The target is an enoyl-CoA hydratase/isomerase family protein from Paraburkholderia strydomiana.

Target sequence: MFVGEPTPARACDIRIATRAARFALPETRWGILPGGGGTQRLGKIGGLGIAMKMILTGDEISADFALNCGLVTDLVDRRELENAALAIAGRIVKNGPLAVVSARQALLASFEVSMKQGLAKEAELQRNLLLTEDATEGVAAFAARRQPTYKGC

Starting minibinder sequence: RRLRRRARIDDPDAAIDELAELALELLRERPGGRVRARIRLGDEVFRLVAIPPDVIILINEGPARPDDPEGEADIVIR

A model of the two together, with the target as the first chain:
Amino acid sequence: MFVGEPTPARACDIRIATRAARFALPETRWGILPGGGGTQRLGKIGGLGIAMKMILTGDEISADFALNCGLVTDLVDRRELENAALAIAGRIVKNGPLAVVSARQALLASFEVSMKQGLAKEAELQRNLLLTEDATEGVAAFAARRQPTYKGC
Amino acid sequence: RRLRRRARIDDPDAAIDELAELALELLRERPGGRVRARIRLGDEVFRLVAIPPDVIILINEGPARPDDPEGEADIVIR
Repeated sequence: MFVGEPTPARACDIRIATRAARFALPETRWGILPGGGGTQRLGKIGGLGIAMKMILTGDEISADFALNCGLVTDLVDRRELENAALAIAGRIVKNGPLAVVSARQALLASFEVSMKQGLAKEAELQRNLLLTEDATEGVAAFAARRQPTYKGC
Repeated sequence: RRLRRRARIDDPDAAIDELAELALELLRERPGGRVRARIRLGDEVFRLVAIPPDVIILINEGPARPDDPEGEADIVIR
């Protein structure tokens, strides 16, 4: 069973799998190379050596191997898939929505730009967040040891 | 609400990307909502959850059943 190649959305987001899931990029067996960003993102996500082995042989990897090399973040039983995804989602939704958007943007930028450019982008995003009402609320809630209430502004 | 959308099955990764884009578009129309989708591509079933503000959780459910229709996305908007 094959999970497709990493895509921009999948490279940037959380990936959960069952233990029955399998992962392979078998295109070289058929005289072509992986498309959809497979040659560009797999090495950044799971390491260049692992990417070379998987792509050049076309071999399958197990779900356990994919977890160990970072291609997936969680393994769960099939019956627990929706609950596991919703639990992660619930932990994200409680956070500052502007901060979540900005942090995701900074993480995505790290794939595309130099370290210097990425750090400049991070600093710009942080300066903008510090002007928001949510940043003020976050600091106040932390100092008071209470749950913050975020408005997205 | 429920939607169905036929996906391209000739490139499963593109199909997932297009479904994720649609899910984020639907999410932006319903602030504070949640979009869930399920699709069979080849022998595998995938789910995704789009949550505010714009996060996608991709789920490889594993092997498809023989009676899972291929290429039809079942989308639920909450």

All structures and binding effects described here come from computational prediction, not from measurement.

## Trial 1: positions 13 and 61

Introduced into the starting binder, our first template, Asp13→Lys and Glu61→Thr produce a predicted loss in binding. The mutations remove negative charge from the binder's first helix and fourth strand. Neither template nor variant docks reliably, so contacts cannot explain the loss.

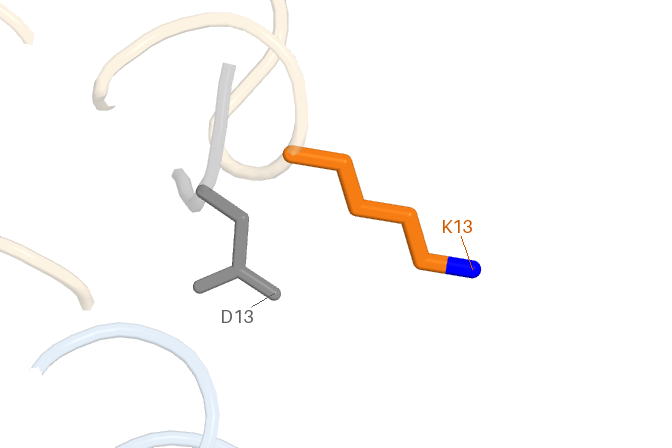
Asp13→Lys, with the old binder laid onto the new pose, the old side chain gray and the new one orange; target residues, blue in close-ups, are too distant to appear here. In every panel, a dashed line is a polar contact in that particular model; only those that persist from model to model count as bonds in the text.

## Trial 2: positions 49 and 58

Owing to Val49→Asn and Leu58→Ile, the modelled complex weakens. The binder's third strand trades a hydrophobic side chain for a polar one, while its fourth gains a β-branched residue. The binding mode remains uncertain, as does the cause, and both mutations are dropped.

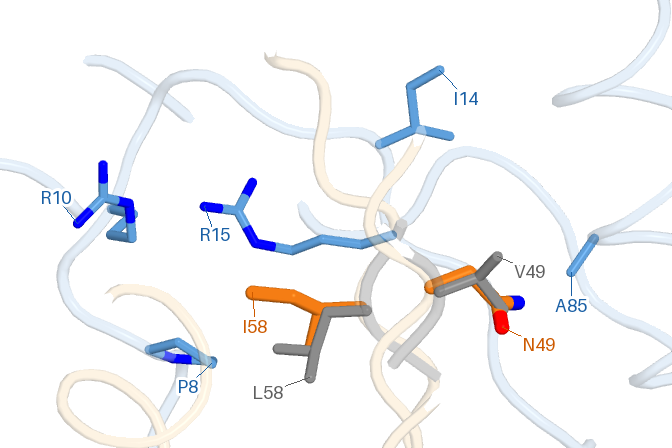
Leu58→Ile and Val49→Asn, shown with target Pro8, Arg10, Ile14, Arg15 and Ala85.

## Trial 3: positions 47 and 58

With Arg47→Tyr and Leu58→Trp, the binder is expected to bind about as tightly. Unlike the template, the variant shows definable contacts. Binder Tyr47 lies against target Leu81, while binder Trp58 rests on target Arg15 and forms backbone hydrogen bonds with target Ile14 and Ile16. These bring no clear advantage, so the template stays.

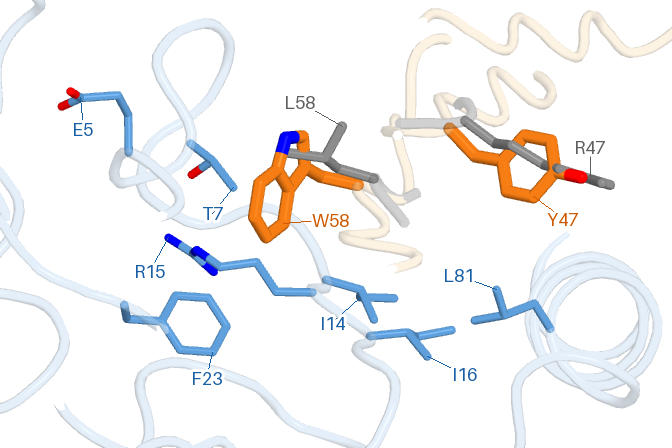
Leu58→Trp and Arg47→Tyr, shown with target Ile14, Arg15, Ile16 and Leu81.

## Trial 4: positions 44 and 55

Introduced into the template, Glu44→Gln and Val55→Ile produce a predicted gain in binding. Where the template had no dependable pose, Gln44 in the binder's third strand now meets target Val3, and Ile55 in its fourth sits against target Ile92 and Val100. The larger isoleucine plausibly fills this hydrophobic patch better, although removing the charge at binder position 44 could also help. Both mutations are carried forward.

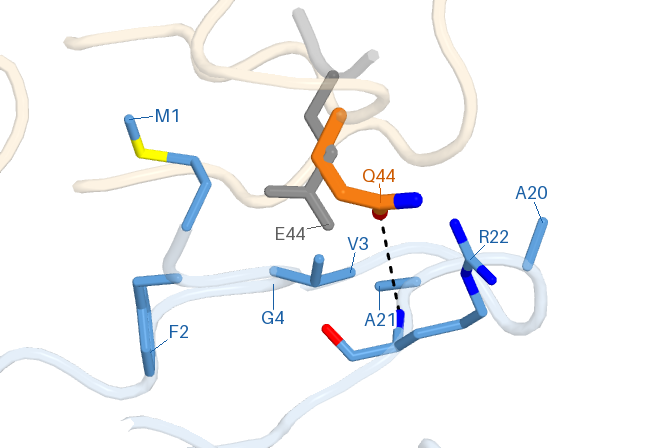
Glu44→Gln, shown with target Val3, Ala21, Arg22 and their neighbours.

## Trial 5: positions 13 and 61

Owing to Asp13→Lys and Glu61→Arg, the predicted complex weakens. In the template, binder Asp13 only grazes target Gly36, whereas binder Glu61 forms a salt bridge with target Arg78, contacts target Leu81 and hydrogen-bonds through its backbone to target Thr18. The variant no longer docks reliably. Placing arginine beside target Arg78 may cause repulsion, but binder Lys13, also present in trial 1, could be responsible too. Neither mutation is kept.

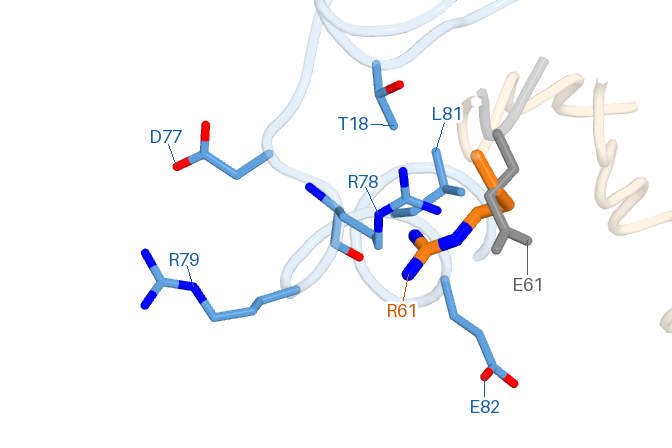
Glu61→Arg, with the variant laid onto the earlier design's pose near target Thr18, Arg78, Leu81 and Glu82.

## Trial 6: positions 46 and 56

With Phe46→Tyr and Ile56→Val, the binder is expected to bind more tightly. Binder position 46 gives up its contact with target Glu5. Binder position 56 shifts its contact from target Ala11 to Cys12, keeps its backbone bonding to target Asp13 and extends it to target Ile14.

Elsewhere, binder Leu24 and the backbone of binder Asp54 engage target Arg10, while binder Arg36 leaves target Glu82. The smaller valine may let the binder's fourth strand pair more fully with the target's strand, though its effect is not isolated. Both mutations enter the template.

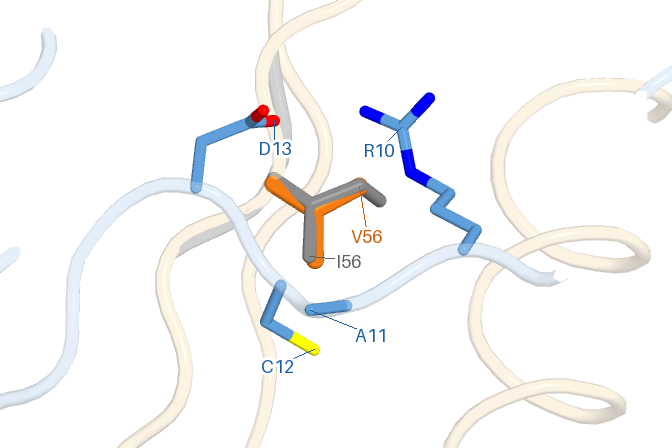
Ile56→Val, shown with target Arg10, Ala11, Cys12 and Asp13.

## Trial 7: positions 53 and 61

Introduced into the template, Pro53→Ala and Glu61→Val produce no net change in predicted binding. In the binder's loop, Ala53 retains proline's contacts with target Val100 and Val101 but misses Pro97. Binder Val61 keeps the backbone bond to target Thr18 and the contact with Leu81, while losing the salt bridge to Arg78.

That bridge therefore seems dispensable here, although new hydrogen bonds to target Ala11 and Arg104 may compensate. The template is unchanged.

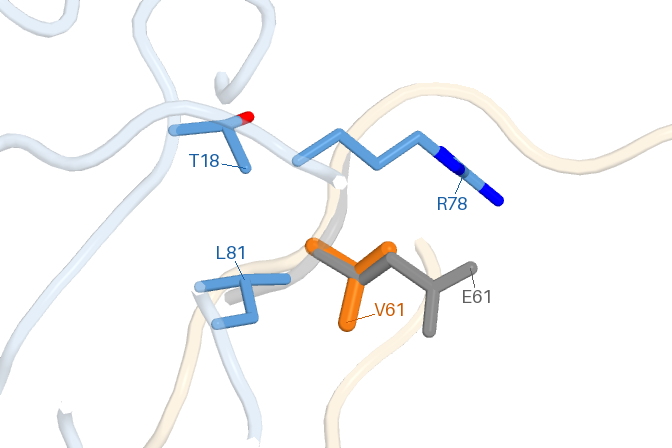
Glu61→Val, shown with target Thr18, Arg78 and Leu81.

## Trial 8: positions 17 and 34

Owing to Asp17→Ala and Arg34→Trp, the modelled complex strengthens. Position 17, in the binder's first helix, exchanges a salt bridge with target Arg41 for a faint contact with target Arg10. In the binder's second strand, Arg34 reached only target Leu86, whereas Trp34 also covers Ala89, Gly90 and Val93.

A broad ring suits this nonpolar face of a target helix, and alanine generally favors helix formation, so either mutation could account for the gain. Both are carried forward.

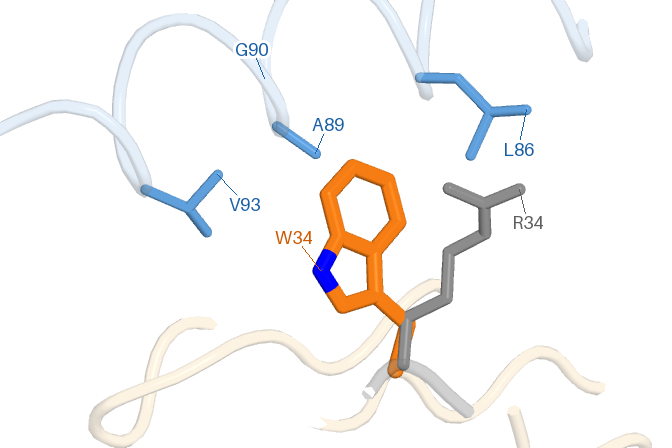
Arg34→Trp, shown with target Leu86, Ala89, Gly90 and Val93.

## Trial 9: positions 51 and 60

With Ile51→Leu and Asn60→Arg, the binder is expected to bind far less tightly. In the template, binder Ile51 nestles against target Ala89, Ile92 and Val93. Binder Asn60 pairs its backbone with target Ile16 and Thr18 and fits beside Ala17 and Phe23.

The variant has no trustworthy pose. A long, charged arginine may crowd the strand pairing, or leucine's different branching may fit the target helix poorly. Both mutations are dropped.

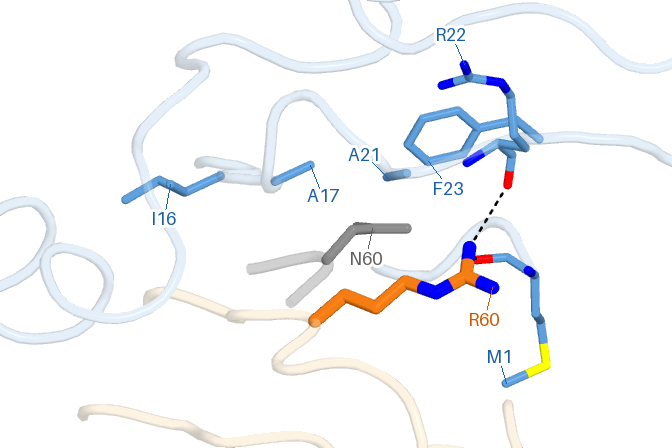
Asn60→Arg, shown with target Ile16, Ala17, Ala21, Arg22 and Phe23.

## Trial 10: positions 11 and 16

Introduced into the template, Asp11→Arg and Ile16→Ala produce a large predicted loss in binding. Binder Asp11, in a loop, sat near the like-charged target Glu27, but arginine finds no stable partner there. Binder position 16 merely brushes the target, at Cys12 before and Glu5 after.

These contacts do not explain the loss. Shrinking the isoleucine might loosen the binder's own core. The template stays.

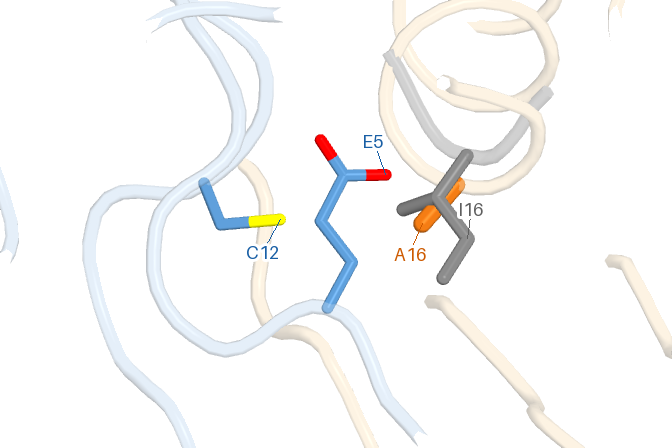
Ile16→Ala, shown with target Glu5 and Cys12.

## Trial 11: positions 14 and 72

Owing to Ala14→Gly and Glu72→Ile, the predicted complex strengthens. Gly14, in the binder's first helix, lightly touches target Gly36, where alanine had no lasting contact. Position 72, in the binder's fifth strand, has no lasting target contact in either form.

Meanwhile, binder Asn60 gains contact with target Ala21 and a hydrogen bond to the backbone of target Arg22. The benefit may be indirect, perhaps because isoleucine suits a strand or glycine permits a closer approach. Both mutations join the template.

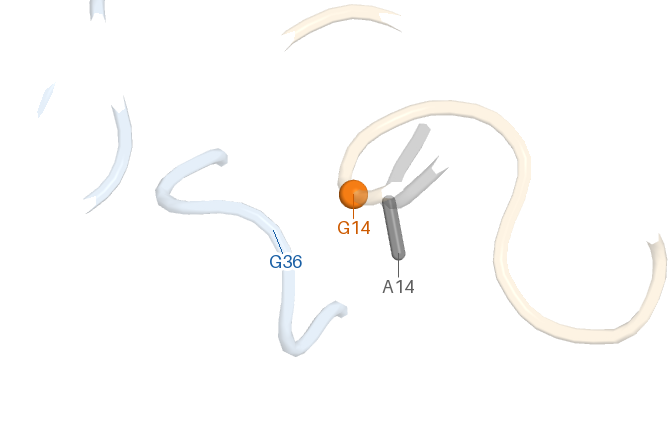
Ala14→Gly, shown with target Gly36.

## Trial 12: positions 34 and 37

With Trp34→Thr and Ala37→Val, the binder is expected to bind about as tightly. Binder Thr34 loses tryptophan's contacts with target Leu86, Ala89 and Val93, while binder position 37 makes no persistent target contact either way.

The ring thus appears nonessential, which cautions against crediting it for trial 8. Alternatively, β-branched residues may steady the binder's second strand enough to offset its removal. The template keeps Trp34 and Ala37.

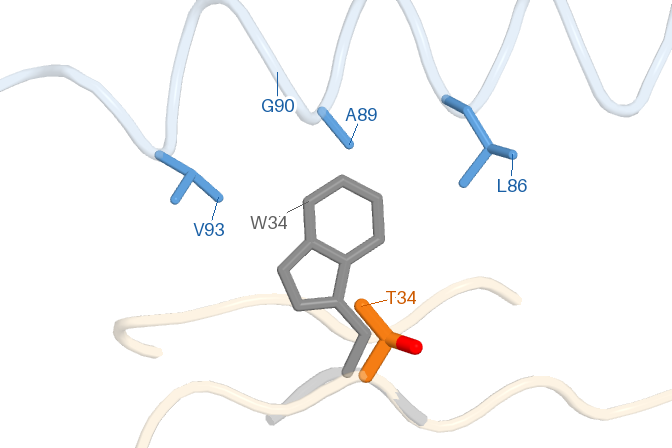
Trp34→Thr, shown with target Leu86, Ala89, Gly90 and Val93.

## Trial 13: positions 59 and 67

Introduced into the template, Ile59→Val and Asp67→Ser produce a large predicted loss in binding. Ile59, in the binder's fourth strand, contacts target Ile16, Leu81 and Ala85. Valine, one carbon shorter, no longer reaches Ala85. Binder loop position 67 has no stable target contact before or after.

Binder Gln44 also loses its side-chain packing with target Arg22, and binder Glu61 its salt bridge to target Arg78. An underfilled hydrophobic pocket is a plausible cause. Neither mutation is kept.

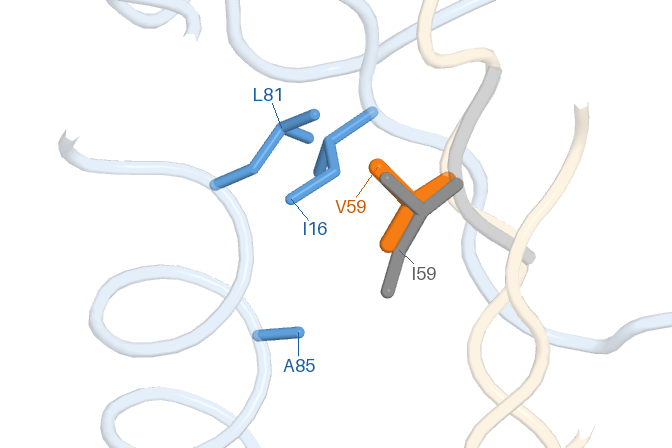
Ile59→Val, shown with target Ile16, Leu81 and Ala85.

## Trial 14: positions 7 and 54

Owing to Ala7→Val and Asp54→Gly, the modelled complex stays much as before. Binder loop position 7 does not engage the target with either residue. Binder position 54 hydrogen-bonds to target Arg10 through its backbone, which glycine does too, probably explaining why the side chain can go. The template is retained.

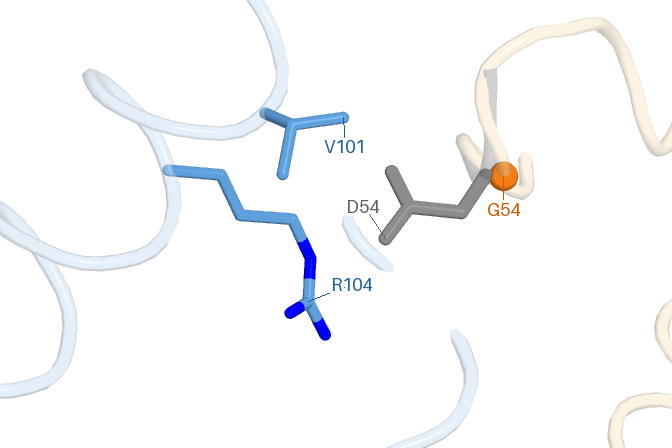
Asp54→Gly, shown with target Val101 and Arg104.

## Trial 15: positions 7 and 59

With Ala7→Val and Ile59→Val, the binder is expected to bind less tightly. Binder Val7 makes no lasting target contact, and binder Val59 again falls short of target Ala85. A new salt bridge between binder Arg47 and target Glu82 does not make up the difference. Because Val7 was tolerated in trial 14, Val59 is the likelier cause. The template stays.

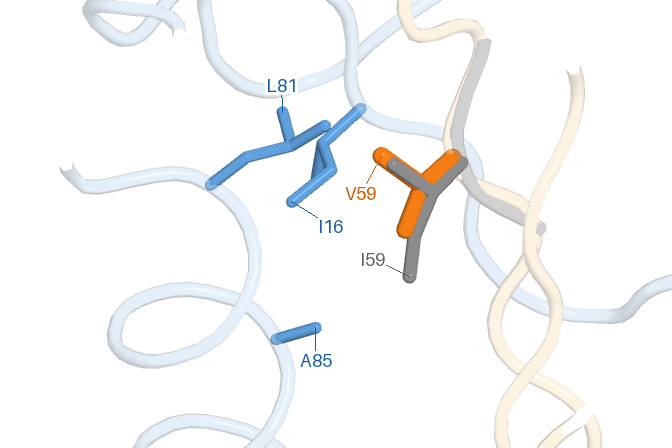
Ile59→Val, with target Ile16, Leu81 and Ala85 drawn alongside.

## Trial 16: positions 1 and 59

Introduced into the template, Arg1→His and Ile59→Val produce a large predicted loss in binding. The binder's first residue has no stable target contact in either form, while its Val59 loses target Ala85.

The pose also shifts. Binder Ala7 meets target Arg22 and Phe23, and binder Arg8 forms a salt bridge with target Glu27, but binder Gln44 and Pro53 release target Arg22 and Pro97, respectively. The new contacts evidently do not compensate, and both mutations are dropped.

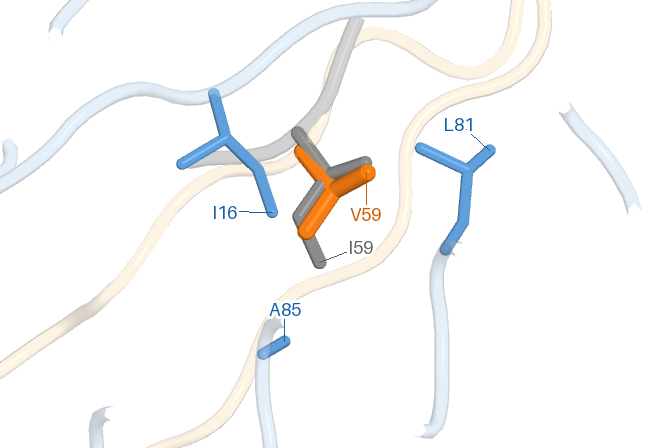
Ile59→Val, shown among target Ile16, Leu81 and Ala85.

## Trial 17: positions 17 and 58

Owing to Ala17→Met and Leu58→Ile, the predicted complex weakens greatly. Binder Met17 contacts target Ala9, as alanine did. Binder Ile58 preserves leucine's contacts with target Cys12 and Arg15 and its backbone pairing with Ile14 and Ile16.

These unchanged partners explain little, although binder Gln44 and Asn60 both loosen their hold on target Arg22. Extra bulk or altered branching may disturb the fit. Binder Ile58 also accompanied a loss in trial 2, but is never tested alone. The template is unchanged.

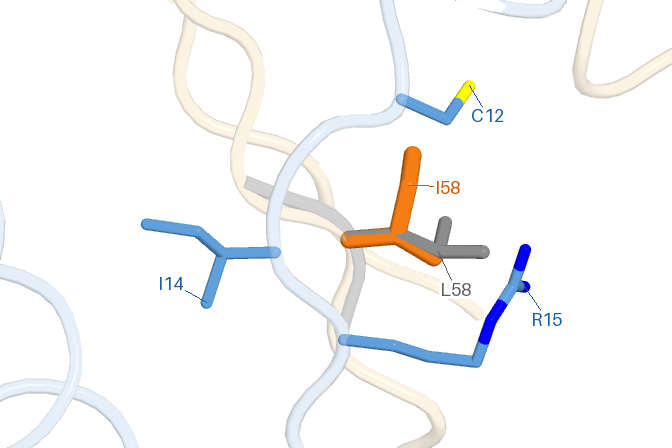
Leu58→Ile, shown with target Cys12, Ile14 and Arg15.

## Trial 18: positions 5 and 59

With Arg5→Leu and Ile59→Val, the binder is expected to bind far less tightly. Position 5, in the binder's first strand, has no persistent target partner before or after. Binder Val59 again misses target Ala85, while binder Gln44 parts from target Arg22 and binder Asn60 from target Ala21. A gap at binder position 59 may unsettle neighbouring contacts. Neither mutation is kept.

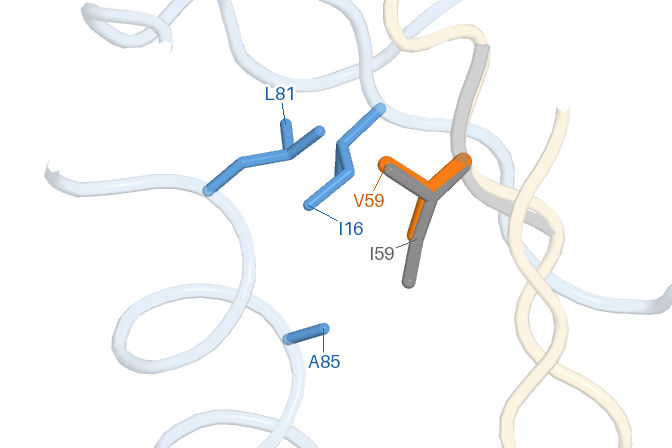
Ile59→Val, shown beside target Ile16, Leu81 and Ala85.

## Trial 19: positions 37 and 59

Introduced into the template, Ala37→Val and Ile59→Val produce a large predicted loss in binding. Binder Val37 makes no lasting target contact, and binder Val59 lacks the contact with target Ala85. Binder Trp34 also leaves target Ala89 and Val93, binder Glu61 loses its bridge to target Arg78, and binder Asp10 approaches the like-charged target Glu27. Since Val37 was tolerated in trial 12, suspicion again falls on Val59. The template stays.

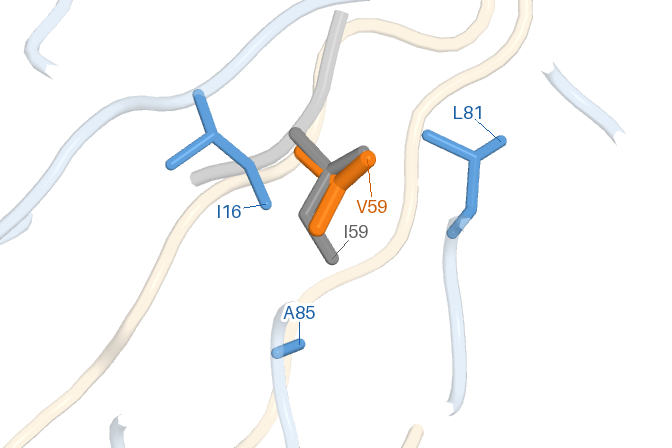
Ile59→Val, with the nearby target residues Ile16, Leu81 and Ala85.

## The resulting design

The best design is the template from trial 11, carrying Ala14→Gly, Asp17→Ala, Arg34→Trp, Glu44→Gln, Phe46→Tyr, Val55→Ile, Ile56→Val and Glu72→Ile. It is predicted to bind far better than the starting binder, with a confidently modelled interface.

Final sequence: RRLRRRARIDDPDGAIAELAELALELLRERPGGWVRARIRLGDQVYRLVAIPPDIVILINEGPARPDDPEGIADIVIR

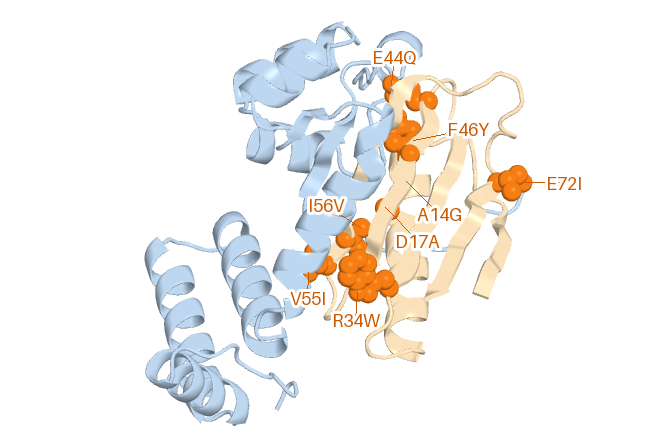
The whole final complex, with the target pale blue, the binder pale orange and side chains that differ from the start as orange spheres.

## What this target wants

The predictions favor a binder strand that pairs with the target's backbone from Asp13 to Thr18, through binder Val56, Leu58 and Asn60. The alternating binder residues Ile55, Ile57 and Ile59 supply hydrophobic side chains toward the target helices, reaching Leu81, Ala85, Ile88, Ala89, Ile92 and Val100. Binder Ile51 and Pro53 extend this nonpolar cover to target Val93, Pro97 and Val101.

Isoleucine at binder position 59 has the strongest support, since every variant with valine there loses target Ala85 and is predicted to bind less tightly. On less direct evidence, the predictions favor valine at binder position 56, alanine at 17, and neutral amides at 44 and 60 that hydrogen-bond to the backbone of target Arg22. Binder Trp34, Pro53, Asp54 and Glu61 appear replaceable.

Above all, the predictions argue against shortening binder Ile59. They also disfavor positive charge at binder positions 11, 13, 60 and 61, isoleucine at 58, leucine at 51, methionine at 17 and alanine at 16, although each was tested only alongside another mutation.